The target is a solute-binding protein family 3/N-terminal domain-containing protein from Rhizobiaceae.

Target sequence: MKTLLLTLCLSLAPLSAPLAETLHFVTEEYAPFNYSKDGRITGIAVEQVEAIAKAVGIDYTIEIMPWARAFAMAENQPMNCVFTTGYNRDRADRFAWVNPLLKDEMVLLKRKDGSKGPASTREALAMKVGSQRGDFAVEALEELGFKDIDLATDIDISVRKLLSGRIDLMPTSIKTYENLVNQGQPVEKAMLMAGQIYGLACHKDTPPDLIERLQAALDQLIVSGEQDRIFTAYGLPPNTRTADGGAKK

Starting binder: SKEKKVSKNIIDPNGNKIEVTVVTDDDGNIKLILDISLANGQEVLDLITGFDPDDLKSDYLTISFKDMDGDDVEILIPKSVIIKLINQ

Computed backbone of the complex, before any changes:
């Protein structure tokens, strides 16, 4: 007689642990990427974040708040991720990243009023520039030599200041510029700036295997063409190609 | 912290005029500020943070983008120029 009854007593199949952990996605009001419409949070970046979270099978929340608060939450609170976040090497080690949600060129906008834009960098540096509090563009503008940057709570306020003459220049992406023109806003491109990658920036202690799964889901969204379809559905071009030769990696 | 800035004007193979500024802080972090006059007369201002010349795979830092007219542009900055500015 052989020990068949003892084998059943050694079944170590783990019980499903209750999944208590929730990813908290936070961002700002920034149409058409992330915005509130009819009591719902939606947009190009929201659709991607929801798609990858669902593909991973993790519970999540999404909340819109002022950018500086969203950024601080993701940096300081576990399981919080701020999205549509400008990526650079200074930020690379401050977060666990899932990239890219967006890739675009940056531009300084002026109001379309028949005036000429700056003829040189030196002229641009003497003009009144505005951005949003805590935005990546603020650091870039300061490093480039802009002074006394006008800080607004959100991009819609900066656009209103631009159109009213409170500021002369504001940075944005080409996709955002095209959206503003599509809305009939009288803005135009004054000067090019560096290309920009925007992603999902999770708290640095977010489990590495969860970040890897989110990235794989985003890579699949890109390879399948679904990311391009999302941009096109909003009347915007797909993401641009990354520069060669090691810049901006 | 205290920053050191060193600059050089170059003309790349495509006829773009670039003022290359290397900014190094006390911790050895490197930033590049690129003030570019494209061959077509457009002005471009570029910032590269956390630059490491050992990440360059070729003899050039290559930057490719679309200009304000939607035309393709390529900037080529010799690695040797950047290294000389870092080591000044």
């Amino acid at each position: 007689m052989k020990t068949l009854l003892l084998t059943l007593c050694l079944s170590l199949a783990p019980l499903s642990a209750p999944l208590a952990e929730t990813l908290h996605f936070v961002t700002e009001e920034y149409a058409p990427f992330n915005y509130s419409k009819d009591g719902r949070i939606t947009g190009i970046a929201v659709e991607q974040v929801e798609a990858i979270a669902k593909a991973v099978g993790i519970d999540y929340t999404i909340e819109i708040m002022p950018w500086a608060r969203a950024f601080a939450m993701a940096e300081n609170q576990p399981m919080n991720c701020v999205f549509t976040t400008g990526y650079n090497r200074d930020r690379a080690d401050r977060f666990a990243w899932v990239n890219p949600l967006l890739k675009d060129e940056m531009v300084l906008l002026k109001r379309k009023d028949g005036s000429k834009g700056p003829a040189s960098t030196r002229e641009a540096l003497a003009m009144k520039v505005g951005s949003q509090r805590g935005d990546f563009a603020v650091e870039a503008l300061e490093e480039l030599g802009f002074k006394d940057i006008d800080l607004a709570t959100d991009i819609d306020i900066s656009v209103r200041k631009l159109l009213s003459g409170r500021i002369d220049l504001m940075p944005t992406s080409i996709k955002t510029y095209e959206n503003l023109v599509n809305q009939g806003q009288p803005v135009e491109k004054a000067m090019l700036m560096a290309g920009q990658i925007y992603g999902l920036a999770c708290h640095k202690d977010t489990p590495p295997d969860l970040i890897e799964r989110l990235q794989a889901a985003l890579d699949q969204l890109i390879v399948s063409g679904e990311q391009d379809r999302i941009f096109t559905a909003y009347g915007l071009p797909p993401n641009t190609r990354t520069a060669d030769g090691g810049a901006k990696k | 912290s205290k920053e050191k800035k060193v600059s050089k004007n170059i003309i790349d193979p495509n006829g773009n005029k670039i003022e290359v500024t290397v900014v190094t802080d006390d911790d050895g972090n490197i930033k590049l500020i690129l003030d570019i006059s494209l061959a077509n007369g457009q002005e471009v201002l570029d910032l590269i943070t956390g630059f490491d010349p050992d990440d360059l795979k070729s003899d050039y830092l290559t930057i490719s983008f679309k200009d304000m007219d939607g035309d393709d542009v390529e900037i080529l900055i010799p690695k040797s120029v950047i290294i000389k500015l870092i080591n000044q």

Every structure here, and every verdict on whether binding rises, falls or holds, is computed rather than measured.

## K31R and F65L

What happens when K31R alters the binder's salt bridge to target E143, while F65L shrinks a side chain resting on target E105 and L192?

Predicted affinity decreases sharply, so the starting design remains the incumbent, the best so far. Arginine keeps the positive charge, but with no reliable model of the complex, the loss cannot be traced to either substitution.

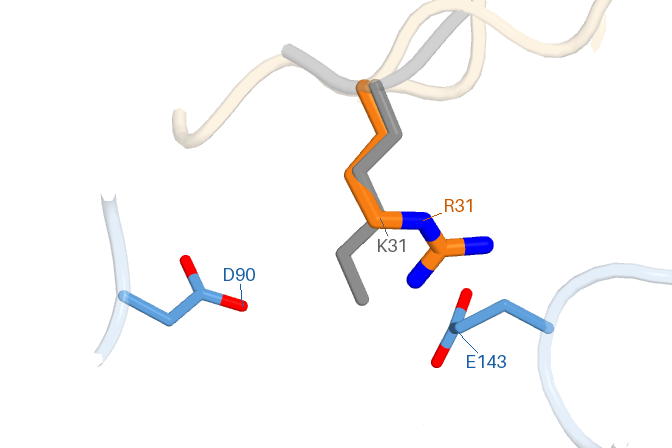
K31R overlaid on the incumbent's pose, with the old side chain gray, the new one orange, and target D90 and E143 blue. These views use one predicted model apiece and draw its polar contacts as dashes; the discussion ignores those that don't recur across predictions.

## T49K and D55Q

Binder T49 only grazes target N88, R89 and D90, and binder D55 brushes target R89 and G246. How do T49K and D55Q fare?

The variant is expected to be a much weaker binder, and its placement is uncertain. Both substitutions make the binder more positive near target R89, so repulsion may contribute.

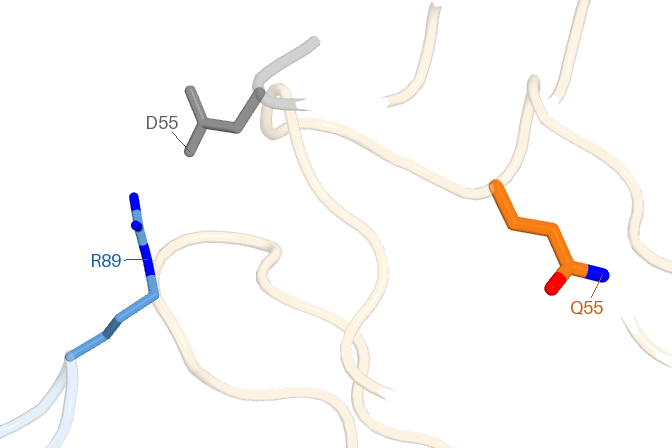
D55Q beside target R89, overlaid on the incumbent's pose.

## L47M and F65H

Binder L47 lies against target A140, E143 and L144. What if L47M comes with F65H, which changes the ring beside target E105 and L192?

The pair is computed to be unfavorable. No dependable pose emerges, though a more flexible methionine and a more polar ring could each loosen hydrophobic packing.

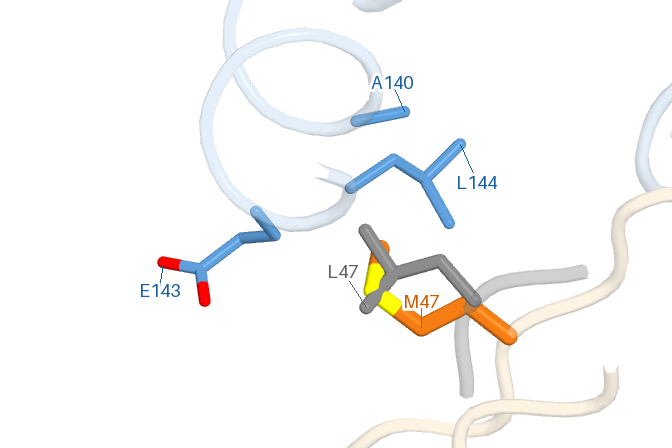
L47M with target A140, E143 and L144.

## V44A and F65W

Binder V44 and F65 both touch target L192, and the latter also meets target E105. Can V44A and F65W trade bulk between them?

Predicted affinity decreases. The new contacts are unclear, but tryptophan may be unable to fill the space that alanine vacates.

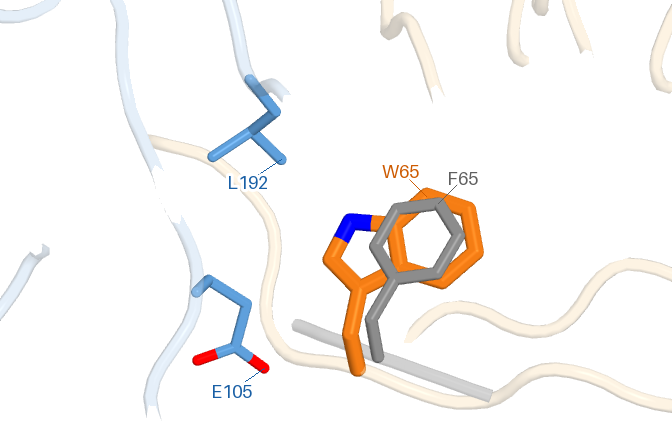
F65W with target E105 and L192.

## L45W and D55L

Binder L45, on the fourth strand, nestles among target T121, L144 and M191, while its backbone hydrogen-bonds to those of target L192 and A194. What comes of L45W, together with D55L in the loop near target R89?

This variant is expected to be a weaker binder, with no trustworthy pose. Tryptophan may be too bulky, or the loop may miss its negative charge.

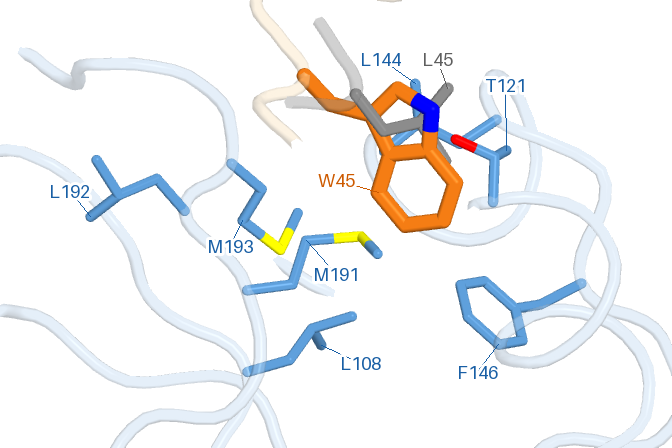
L45W among target residues including T121, L144, F146 and M191.

## E43Q and L45E

What if a negative charge moves along that strand? E43Q removes one beside target S120, and L45E adds one where leucine meets target T121, L144 and M191.

The move is computed to be strongly unfavorable. The bound geometry is unresolved, but burying a carboxylate among largely nonpolar neighbors would probably be costly.

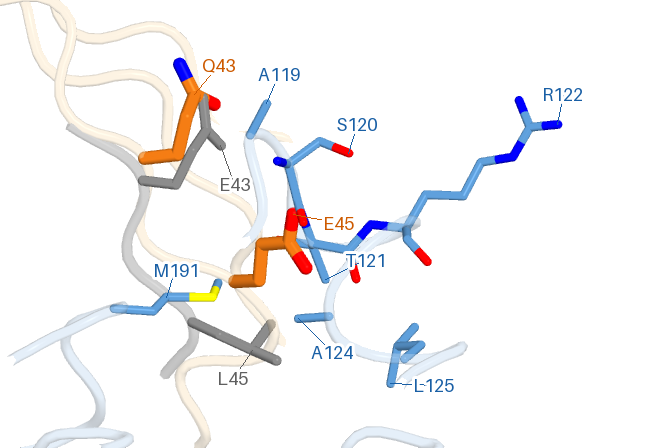
L45E and E43Q overlaid on the incumbent's pose, near target S120, T121, L125 and M191.

## L47M and L61M

How does L47M, facing target A140, E143 and L144, combine with L61M, at a fifth-strand position that skims target G245 and A247?

Predicted affinity decreases steeply, and the binder cannot be placed reliably. Both variants containing L47M have lost ground, which suggests a preference for leucine, although neither isolates it.

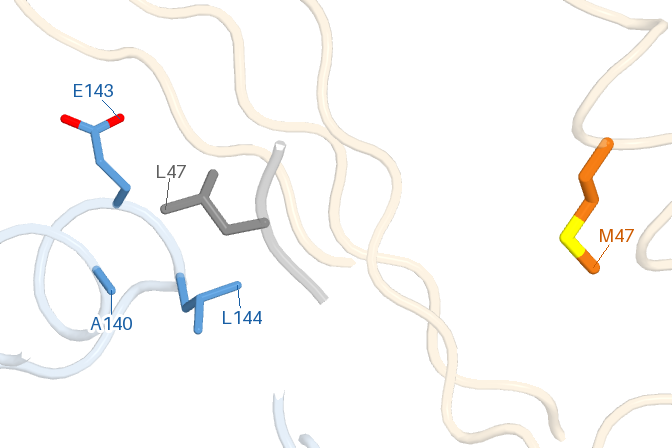
L47M overlaid on the incumbent's pose, beside target A140, E143 and L144.

## L56T and M68F

Binder M68 stretches along target K189, A190, M191 and L192, with a backbone hydrogen bond to the first of these. Binder L56 just reaches target G245 and G246. What do the loop substitutions L56T and M68F do?

Together they are computed to be unfavorable. With no firm pose to inspect, one guess is that a rigid ring follows this surface less well than methionine.

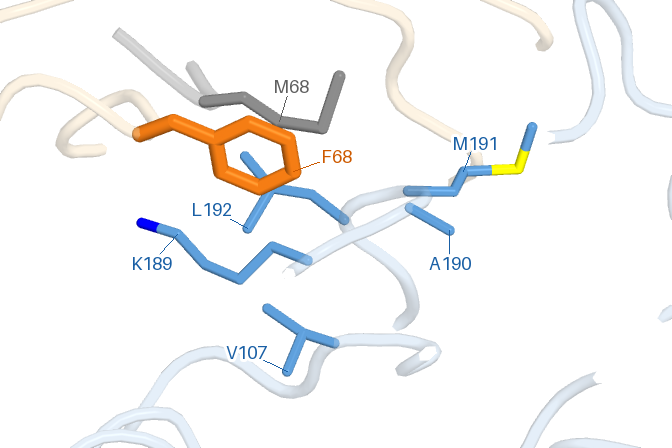
M68F with target V107 and K189 through L192.

## D55E and M68E

D55E lengthens the acid that brushes target R89, and M68E replaces the methionine lying along target K189 through L192. Does glutamate suit these sites?

A much weaker binder is expected, and its contacts are uncertain. Any attraction to target K189 may be too small to repay the loss of methionine's nonpolar packing.

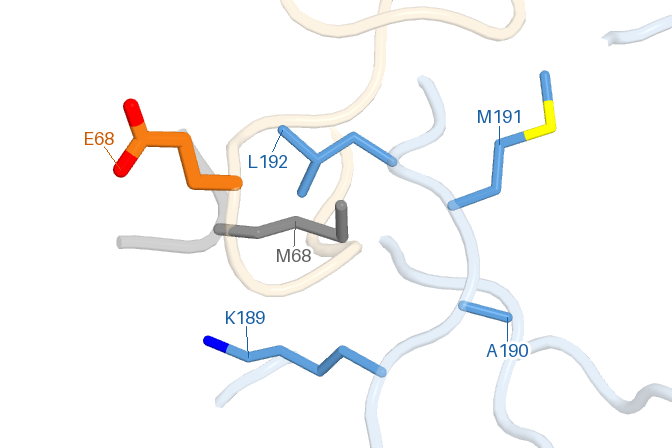
M68E overlaid on the incumbent's pose, along target K189 through L192.

## V44Y and T49N

On the binder's fourth strand, V44 leans on target L192, and T49 lightly touches target N88 through D90. What follows from V44Y and T49N?

Predicted affinity decreases, leaving the starting design as the incumbent. No clear pose explains why, though tyrosine might crowd the neighboring backbone pairing with the target.

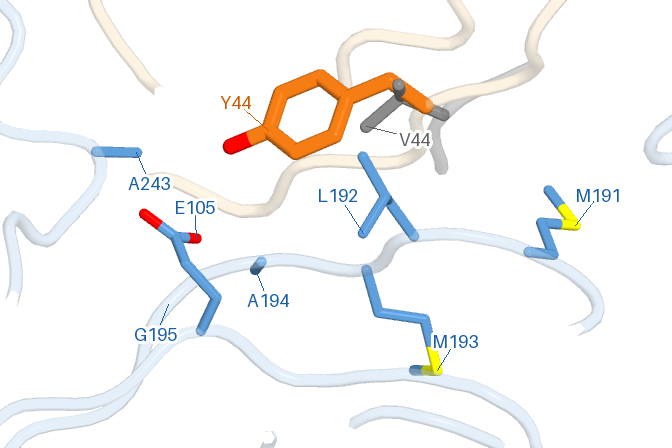
V44Y with target residues including E105, L192 and A194.

## D35L and F65L

Binder D35, on the third strand, touches target T121 and hydrogen-bonds to it. What if D35L is paired with F65L, removing the ring against target E105 and L192?

Predicted affinity increases greatly, and both substitutions pass into the new incumbent. Binder L35 gives up the hydrogen bond but sits against target T121 and L125, while binder L65 only grazes target L192. Elsewhere, binder E19 gains a salt bridge to target R122, binder E43 hydrogen-bonds to the backbone of target T121, and binder L45 reaches target F146.

Leucine plausibly suits the nonpolar patch around target L125 better than aspartate, which must shed water to be buried. Still, neither substitution is tested alone.

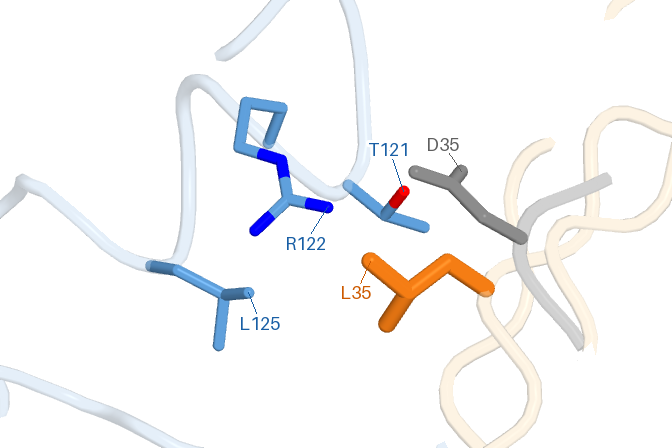
D35L with target T121, R122 and L125.

## L45F and D69P

Binder L45 now fits among target T121, L125, L144, F146, M191 and M193, whereas binder D69 makes no lasting target contact. How do L45F and D69P compare?

They are computed to be highly unfavorable, and the incumbent stays. Binder F45 keeps the backbone pairing and adds target L108 and A124, but binder M68 loses its hydrogen bond to target K189 and its packing against target K189 and A190. Proline restricts the backbone, so it may distort the loop that positions this methionine.

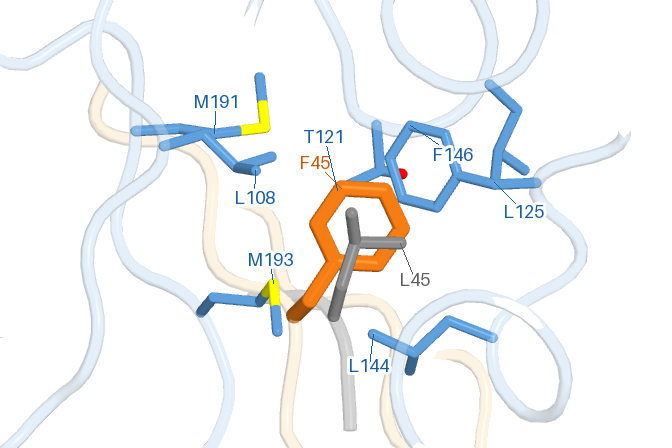
L45F among target residues including L108, L125, F146 and M193.

## E19Q and D46G

What happens when E19Q neutralizes the partner of target R122, and D46G strips away the side chain touching target A194?

The variant is expected to be a far weaker binder. The salt bridge disappears, binder G46 only skims target L144 and A194, and the binder shifts, separating its L45 from target M193. A like-charge pairing of binder E3 with target E143 also goes. That relief is perhaps outweighed by the lost bridge or by glycine loosening the strand.

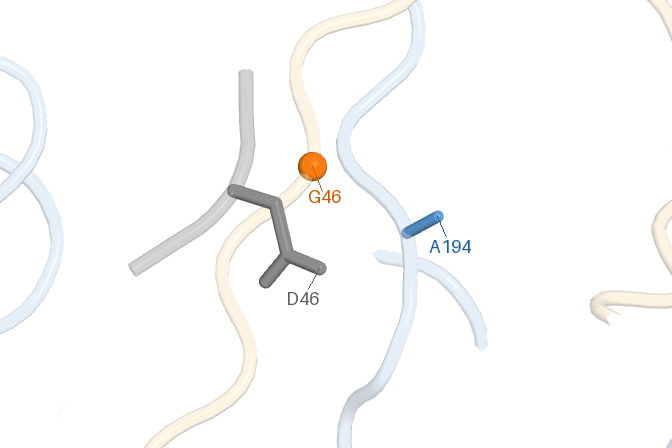
D46G beside target A194.

## E19W and I48E

Binder I48 has no persistent target contact. What is the effect of I48E alongside E19W, which replaces the acid paired with target R122?

Predicted affinity decreases sharply, with no credible pose. Tryptophan cannot form the salt bridge, and a charge at binder position 48 might disturb the binder's own fold.

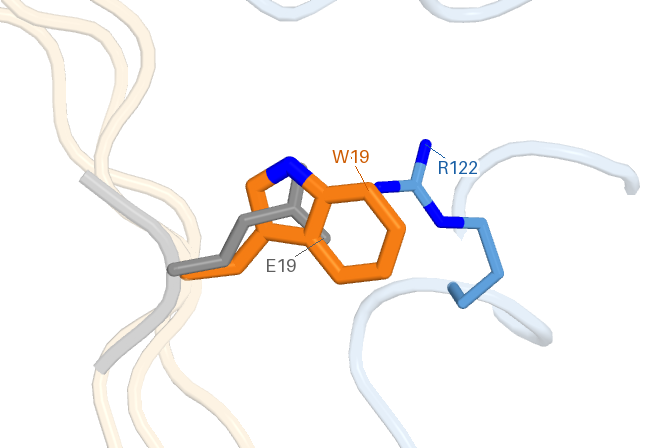
E19W overlaid on the incumbent's pose, next to target R122.

## L45F and D46A

L45F enlarges the side chain in the pocket around target L144, F146 and M191. How does it fare with D46A, which trims the aspartate against target A194?

This variant is expected to be a stronger binder and becomes the incumbent. Binder F45 adds target L108 and A124 while keeping its backbone hydrogen bonds. The pose adjusts, binder A46 just brushes target L144 and A194, and binder L35 lets go of target L125.

The ring probably fills the pocket more completely, and alanine keeps the backbone less flexible than glycine would. The contrast with the earlier L45F variant casts suspicion on D69P, but D46A may also contribute here.

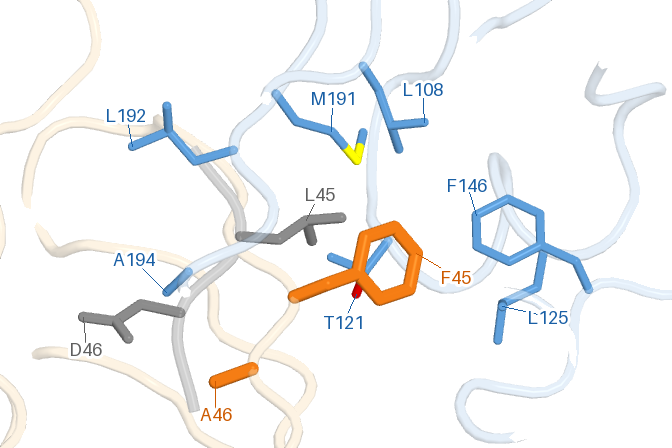
L45F and D46A with target residues including L108, L125, F146 and A194.

## L35V and F45T

Binder L35 rests on target T121, and binder F45 fills the adjoining pocket. What do the smaller, beta-branched side chains of L35V and F45T offer?

The pair is computed to be very unfavorable and is not kept. Binder V35 still meets target T121. Binder T45 retains the backbone pairing and adds a hydrogen bond to the backbone of target L192, but its packing shrinks to target T121, L144 and M191. The binder also moves, breaking its E19 bridge to target R122 and drawing its M68 off target A190 and M191. The extra hydrogen bond seems a poor trade for a filled pocket.

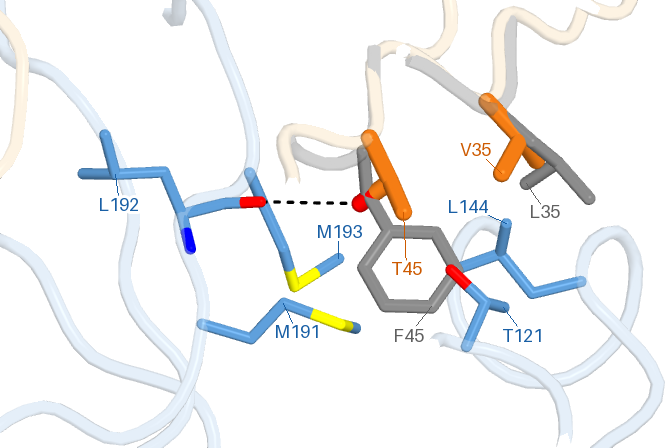
F45T and L35V near target T121, L144 and M191 through M193, with the old binder overlaid on the new pose.

## What the predictions favor

The best design carries D35L, L45F, D46A and F65L. Its interface is modelled with confidence, and it is expected to be a much stronger binder than the start.

Final binder: SKEKKVSKNIIDPNGNKIEVTVVTDDDGNIKLILLISLANGQEVFALITGFDPDDLKSDYLTISLKDMDGDDVEILIPKSVIIKLINQ

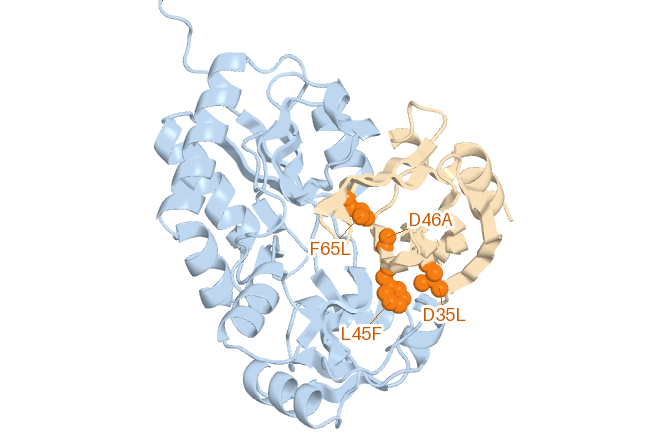
The final complex, with the target pale blue, the binder pale orange, and side chains that differ from the start as orange spheres.

The predictions favor a binder strand that pairs with the backbone of target L192 and A194 and sends a hydrophobic side chain from position 45 into the pocket around target L108, L125, L144 and F146. Phenylalanine does best there when accompanied by alanine at 46. Around this anchor, the favored binder residues are nonpolar: L35 against target T121, V44 against target L192, L47 against target A140 and E143, and flexible M68 along target K189 through L192. Binder position 65 need not be aromatic.

Complementary charges complete the modelled interface, with binder E19, K31, D55 and E74 pairing with target R122, E143, R91 and R89, respectively.

Because substitutions come in pairs, the warnings are tentative. In the binder, the predictions discourage glutamate, threonine or tryptophan at 45, glycine at 46, methionine at 47, a ring or acid at 68, proline at 69, and removing the negative charge at 19.